The target is the asymmetrical bis(5'-nucleosyl)-tetraphosphatase from Phycisphaeraceae, an enzyme that cleaves dinucleoside tetraphosphates. Its binding site is built mostly from strands and loops, with aromatic side chains set among charged ones.

Target sequence: MDRDHSCGVIPVFIEPGEPRRYLLVQHNAGHWGFPKGHPERGESSLETAIRELHEETGLTSDRIISDHPFSERYVFRKGSGRVVDKSVTYFIGFMDTLDVAYQDDELQDAQWGDLEATLGRMSFEEGRKLLMEVHAFLDRDASR

The binder is a nanobody, numbered straight along its chain rather than by an antibody scheme. Starting sequence: EVQLVESGGGLVQAGGSLRLSCVASGITDEIEANAWYRQPPGNERDWVATIEGNRVGNADSVKGRFTVSRDNAKNTLYLQMNSLEPEDTATYYCWDDERKIWGQGTLVTVSS

The predicted pose of the binder on its target:
């Protein structure tokens, strides 16, 4: 069994009187999800998530919710017979700008959207489920 | 040499169907296509569909018409293309995201 763990930030942008907007990226496999990547030696999950956000999108934030991570996990078998145990840990991060500077060799595209647009653009059901959990969390904490 | 080989392209009338296949050449199981792209004449290569385990994602332009699937025993990636439109005319490529390998491409032409 191969373990594959990544960490990422769920980028959120809030303007008064407007719906929350979320950033999705198009990964090189073509599917849309949140920015993420693998830890480098000695990194915590939060450190990895912050670094990958910046490397992939150019975004930074000093307003990351570090004490309430969200996760995806699933297991699948490849054609080779390898079993892959894939997991991703995400942290919500509030952005000060919508300006994204992604690198072509890491991502194909990046798009902001409100909840409905983001749910429609996400490629996998597991990501949509996670976004609904994030949405519910943010609604319960209206100060965010 | 090319390590991923698409087949099943050709000329088809609008409204018709085609099934594309993508197989790895040779005997290695480490090469495993999981995505389809297409390049319309004179345009950029566009994402079509991706499969990972039992998870499937599709571009909006093909949602409900195209279905990606895998036969792991044959190490073959498929794209079932229904209700074809002239705008679907393109060279179709399979992609192995883990190994970063493109297939050779197979031309699909949809006539009106």
């Amino acid at each position: 069994m191969d373990r594959d763990h990544s960490c990422g930030v769920i980028p959120v942008f809030i303007e008064p009187g407007e719906p929350r907007r979320y950033l999705l990226v198009q990964h090189n496999a073509g599917h849309w999800g949140f920015p993420k990547g693998h830890p480098e030696r000695g990194e915590s999950s939060l450190e990895t998530a912050i670094r990958e956000l910046h490397e992939e999108t150019g975004l930074t934030s000093d307003r990351i919710i570090s004490d309430h991570p969200f996760s995806e996990r699933y297991v699948f078998r490849k054609g080779s017979g390898r079993v892959v145990d894939k997991s991703v840990t995400y942290f919500i991060g509030f952005m000060d700008t919508l300006d994204v500077a992604y690198q072509d060799d890491e991502l194909q595209d990046a798009q902001w959207g409100d909840l409905e647009a983001t749910l429609g653009r996400m490629s996998f059901e597991e990501g949509r489920k996670l976004l609904m959990e994030v949405h519910a969390f943010l609604d319960r904490d209206a100060s965010r | 040499e090319v390590q991923l080989v698409e087949s099943g392209g050709g000329l088809v009338q609008a409204g018709g169907s085609l099934r594309l296949s993508c197989v790895a050449s040779g005997i290695t199981d480490e090469i495993e296509a999981n995505a389809w792209y297409r390049q319309p004449p004179g345009n950029e290569r566009d994402w079509v569909a991706t499969i990972e385990g039992n998870r499937v994602g599709n571009a909006d332009s093909v949602k409900g018409r195209f279905t990606v699937s895998r036969d792991n025993a044959k190490n073959t990636l498929y794209l079932q293309m229904n209700s074809l439109e002239p705008e679907d005319t393109a060279t179709y490529y399979c992609w192995d995201d883990e190994r970063k390998i493109w297939g050779q491409g197979t031309l699909v032409t949809v006539s009106s």

Every structure and every effect on binding described here comes from computation, not experiment.

At the start, the nanobody's CDR1 lies against target K78, G79 and S80, while CDR2 meets the rings of Y74, F76 and F124. Framework and CDR3 residues hydrogen-bond to the backbone of the target's N28–G30 loop. Each mutant is made from the current lead and compared with it, beginning with this design.

The CDR1 swaps D29L and A35V lower predicted affinity. Binder D29 rests on target S80, and binder A35 just reaches target A29. Both replacements add hydrophobic bulk, but the mutant has no reliable pose to show which is at fault.

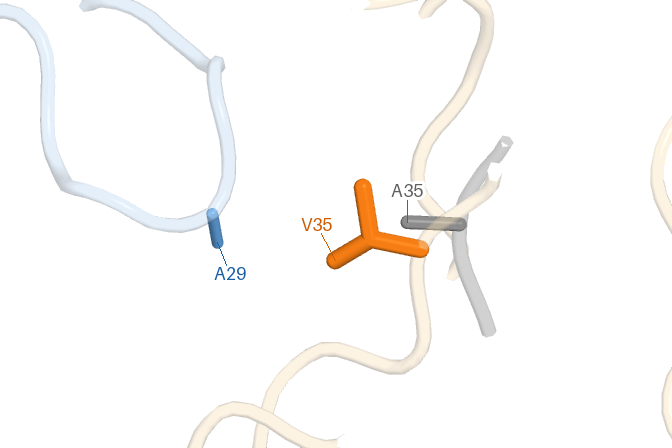
A35V near target A29, with the old side chain in gray, the new one in orange and the target in blue. Each close-up shows one of several predicted models, with close polar atoms joined by dashes; the text follows the consensus of the predictions, so the two can differ.

With E52Y, V56F, D97I and E98Q, the modelled interaction gets much weaker. In the lead, E52 forms a salt bridge with target K86, E98 pairs with target K78 and R82, and D97 hydrogen-bonds to the backbone of target A29. Stripping away these acids may be costly, as may the added rings, though no dependable placement emerges to confirm either.

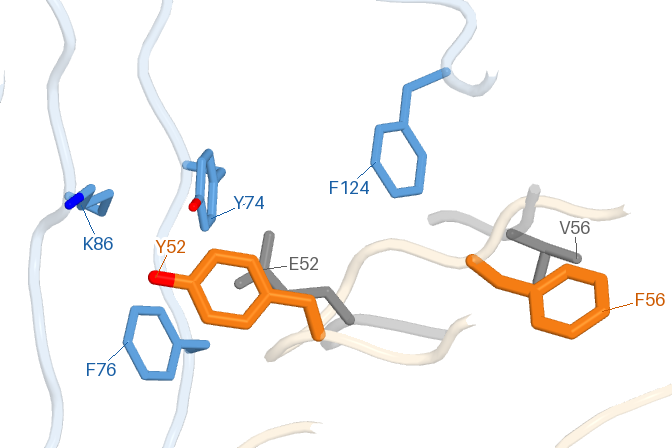
E52Y and V56F with target Y74, F76, K86 and F124.

A mutant carrying V56T and E98D ranks about the same, so the lead stays. Threonine brushes target S123 and F124 just as valine does. The shorter acid at 98 keeps the salt bridge to target K78 but loses R82, which suggests that the latter pairing is dispensable.

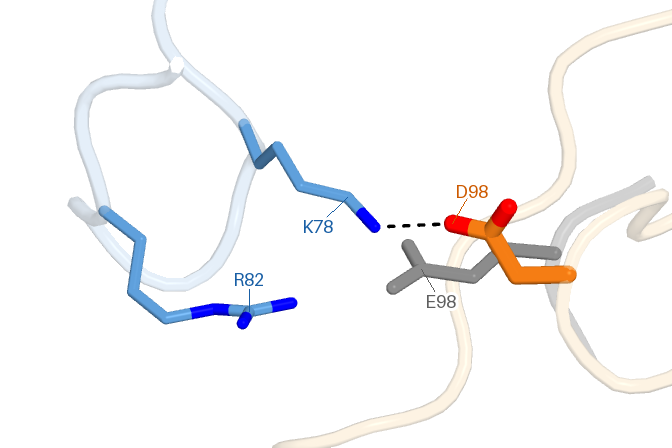
E98D with target K78 and R82.

Combining A35N with D97Y makes the design rank lower. Both positions face target A29, and both receive larger side chains. Crowding against that loop is plausible, but the pose is too uncertain to tell.

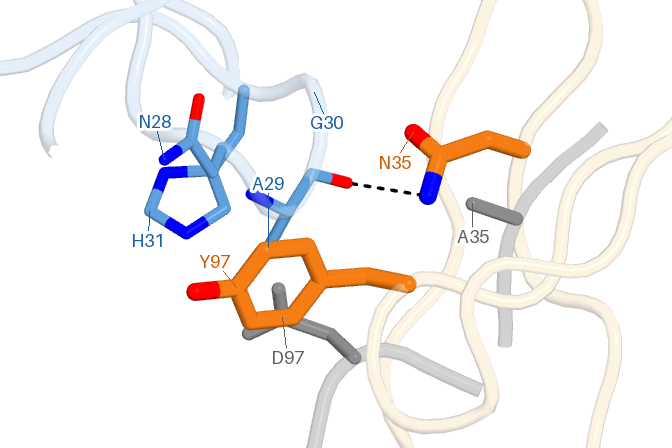
D97Y and A35N with target N28, A29, G30 and H31.

Predicted affinity decreases sharply with E32W, N34G, E52V and R55V. The valines cannot reproduce the hydrogen bonds that E52 and R55 make to target Y74, or their respective salt bridges to K86 and E126. With CDR1 altered too and no trustworthy pose, the loss cannot be assigned to one swap.

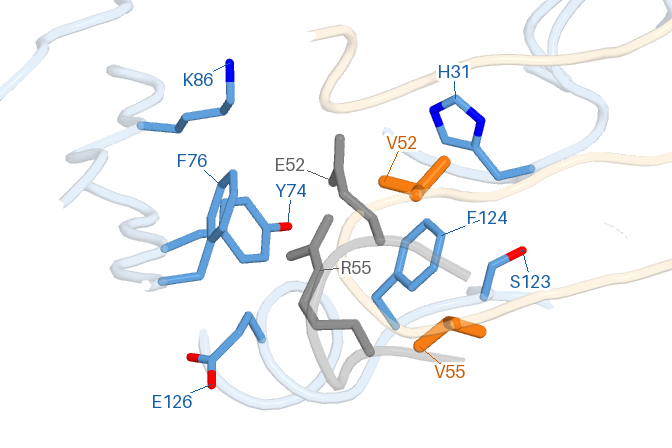
R55V and E52V amid target H31, Y74, F76, K86, F124 and E126.

The set D29I, A35Y, V56Y and D97E ranks far worse. Tyrosines replace small residues that only graze the target, A35 at A29 and V56 at S123 and F124. Light contact need not mean room for a ring, although the model cannot place this mutant well enough to show a clash.

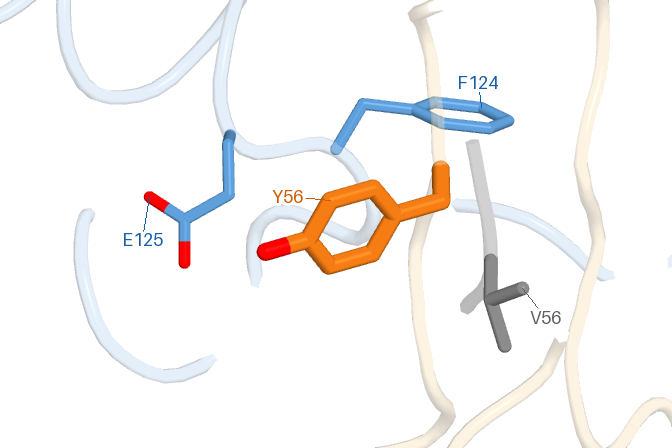
V56Y beside target F124 and E125.

Together, E32D, T50S, R55Q and D97E weaken the modelled interaction. D32 keeps the old contacts, and S50 adds packing on target F124. Q55, however, trades the salt bridge with target E126 and the hydrogen bond to Y74 for bonds to the backbone of E125 and E126. E97 loses its hydrogen bond to target A29, and binder Y37 stops packing on Q108. The new contacts apparently fail to make up for these losses.

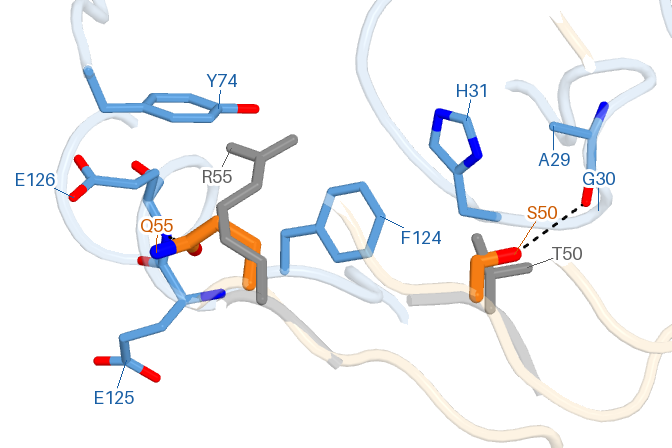
R55Q and T50S with target A29, H31, Y74, F124, E125 and E126.

Pairing G53Y with R55L in CDR2 greatly increases predicted affinity, and this mutant becomes the current lead. Where glycine hardly reaches target F76, tyrosine packs on Y74, F76 and K86. Leucine gives up arginine's polar bonds but still lies against target Y74, F124 and E126. Binder E52 leaves Y74 and K86 and now packs on F124. Covering the target's rings with nonpolar surface probably outweighs the lost salt bridges, though the two swaps share the credit.

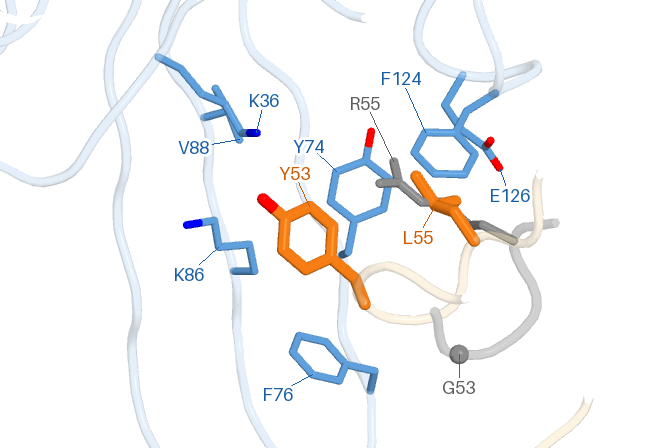
R55L and G53Y with target Y74, F76, K86, F124 and E126.

Adding E32D and L55W to this lead drops it far down the ranking. D32 retains the hydrogen bond to the backbone of target G79 but no longer packs on K78. Tryptophan touches the same residues as leucine, so its bulk finds no new partner. These small contact changes do not explain so large a fall.

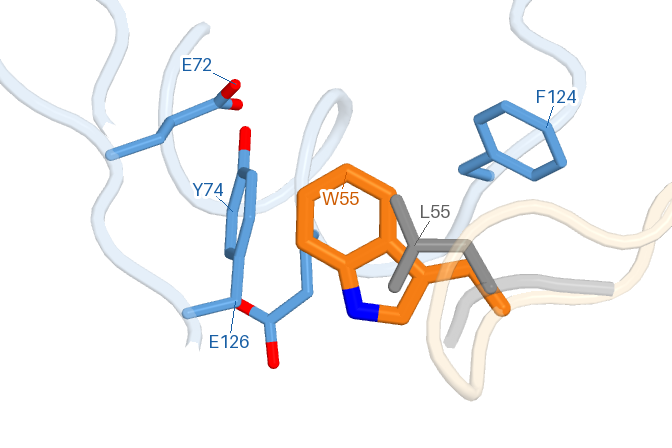
L55W with target E72, Y74, F124 and E126.

The modelled interaction becomes far weaker with Y53G and N54D. Glycine gives up the tyrosine's packing, and D54 loses asparagine's faint contact with target Y74, V75 and F76. Binder E52 returns to Y74 and packs on F76, seemingly too little to replace what is lost.

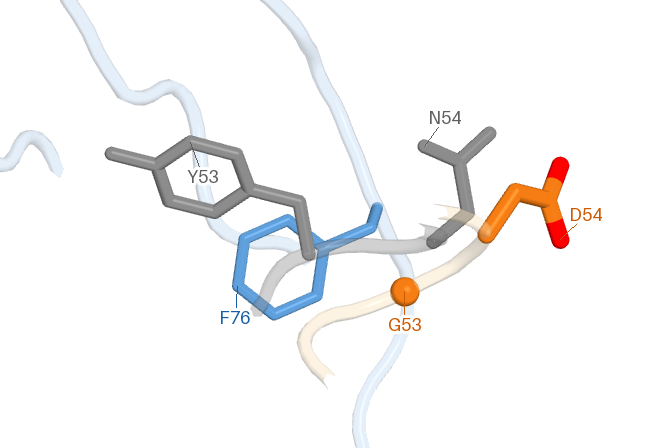
Y53G and N54D near target F76, with the old binder laid onto the new pose.

With V56T and N58G, the design ranks higher, and both swaps pass into the lead. T56 still only skims target S123 and F124, and neither residue at 58 makes steady contact. The contacts do not account for the gain; glycine might help CDR2 settle into shape.

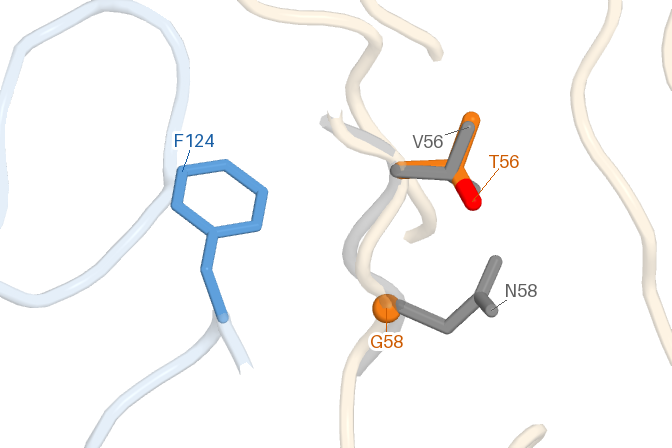
V56T and N58G near target F124.

Next, E32W, A35L, Y53V and D97T cut predicted affinity steeply. Valine has far less surface than Y53 to lay on the target's rings, and leucine enlarges a residue already touching target A29. The hydrogen bonds of E32 and D97 are also at risk, but without a credible pose these remain possibilities.

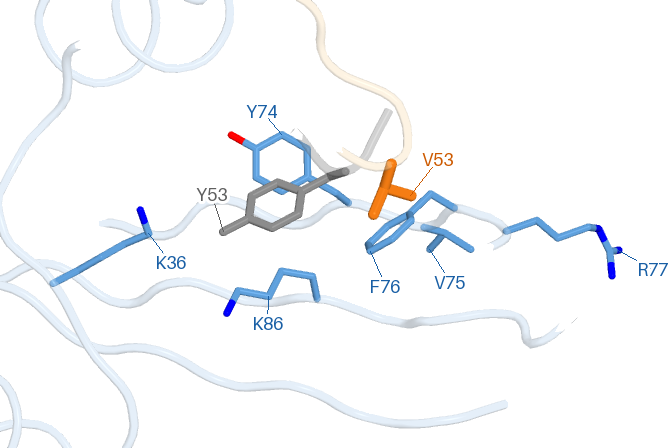
Y53V with target Y74, F76 and K86, the mutant laid onto the earlier design's pose.

The combination A33T, Y53G, L55R and G57A leaves the ranking essentially unchanged and is not kept. Tyrosine's packing disappears again, but R55 now forms salt bridges with target E72 and E126, and A57 packs on S123 and F124. T33 lightly touches target A29 and H31, and CDR1 rearranges its contacts. These gains may offset the missing ring, so Y53 is not essential in every setting.

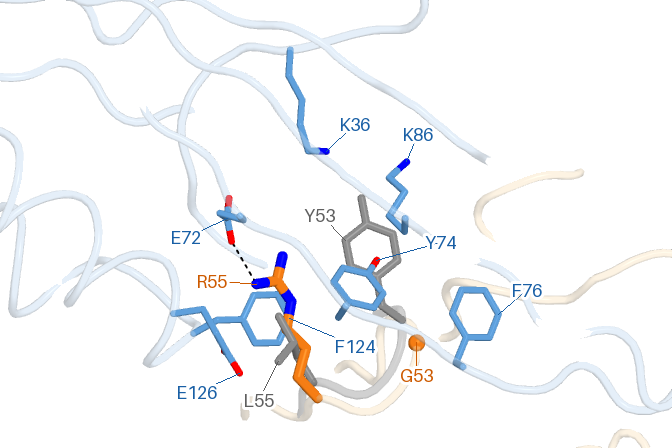
L55R and Y53G with target E72, Y74, F76, K86, F124 and E126.

A mutant with T50Y and Y53F ranks much lower and cannot be placed with confidence. T50 hydrogen-bonds to the backbone of target A29, a bond serine also makes, so a large ring may not fit there. The loss of the Y53 hydroxyl cannot be judged separately.

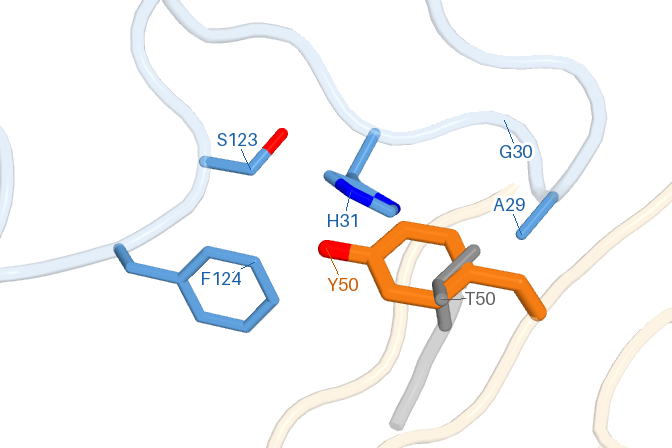
T50Y with target A29, G30, H31, S123 and F124.

The modelled interaction gets stronger with E30D, A33T, N54P and W95F, which all join the lead. Unlike the glutamate it replaces, D30 engages the target, packing on K78 and taking over the G79 backbone bond from binder E32. E32 instead pairs with target K86, despite lying near the like charge of D4. T33 grazes target A29 and H31. P54 turns a faint contact into packing on target Y74 and F76, as binder Y53 leaves Y74, and proline may also stiffen the loop. F95 exchanges tryptophan's hydrogen bond to the backbone of target N28 for packing on N28 and A29. No single swap can be credited.

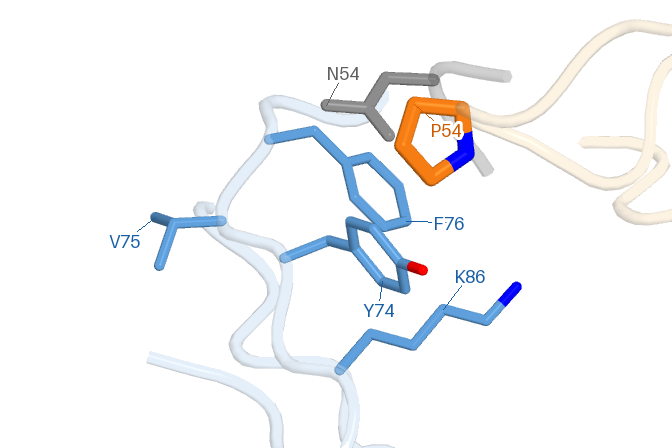
N54P with target Y74, V75, F76 and K86.

This design is the best overall, ranking far above the start with a confidently predicted interface. It carries E30D, A33T, G53Y, N54P, R55L, V56T, N58G and W95F.

Final sequence: EVQLVESGGGLVQAGGSLRLSCVASGITDDIETNAWYRQPPGNERDWVATIEYPLTGGADSVKGRFTVSRDNAKNTLYLQMNSLEPEDTATYYCFDDERKIWGQGTLVTVSS

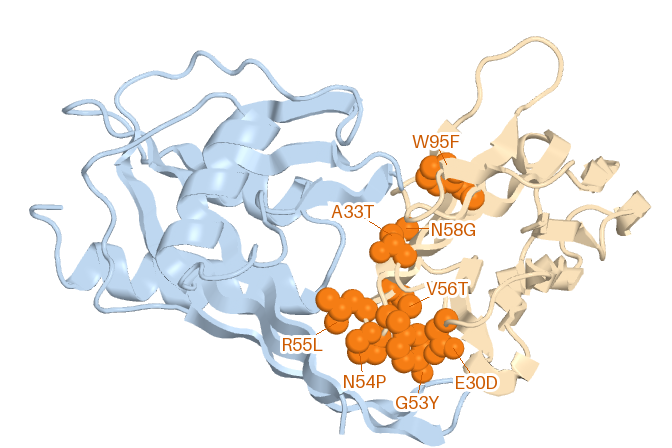
The final complex, with the target in pale blue, the binder in pale orange and side chains that differ from the start as orange spheres.

For this target, the predictions favor covering Y74, F76 and F124 with compact nonpolar and aromatic side chains, supplied by binder Y53, P54 and L55. Arginine at 55 can serve in a setting where it reaches target E72 and E126. Around this patch, the predictions favor acids near the target's lysines: binder D30 by K78, E32 by K86 and E52 by K36. Binder K100 likewise complements target E106.

The target's N28–H31 loop is held by hydrogen bonds from binder Y37, W47 and T50, with packing from A35, F95 and D97. The predictions favor keeping 35 and 50 small and retaining aspartate at 97. They argue against extra bulk at 35 and 50, rings at 56 and tryptophan at 55, although each was tried only alongside other swaps.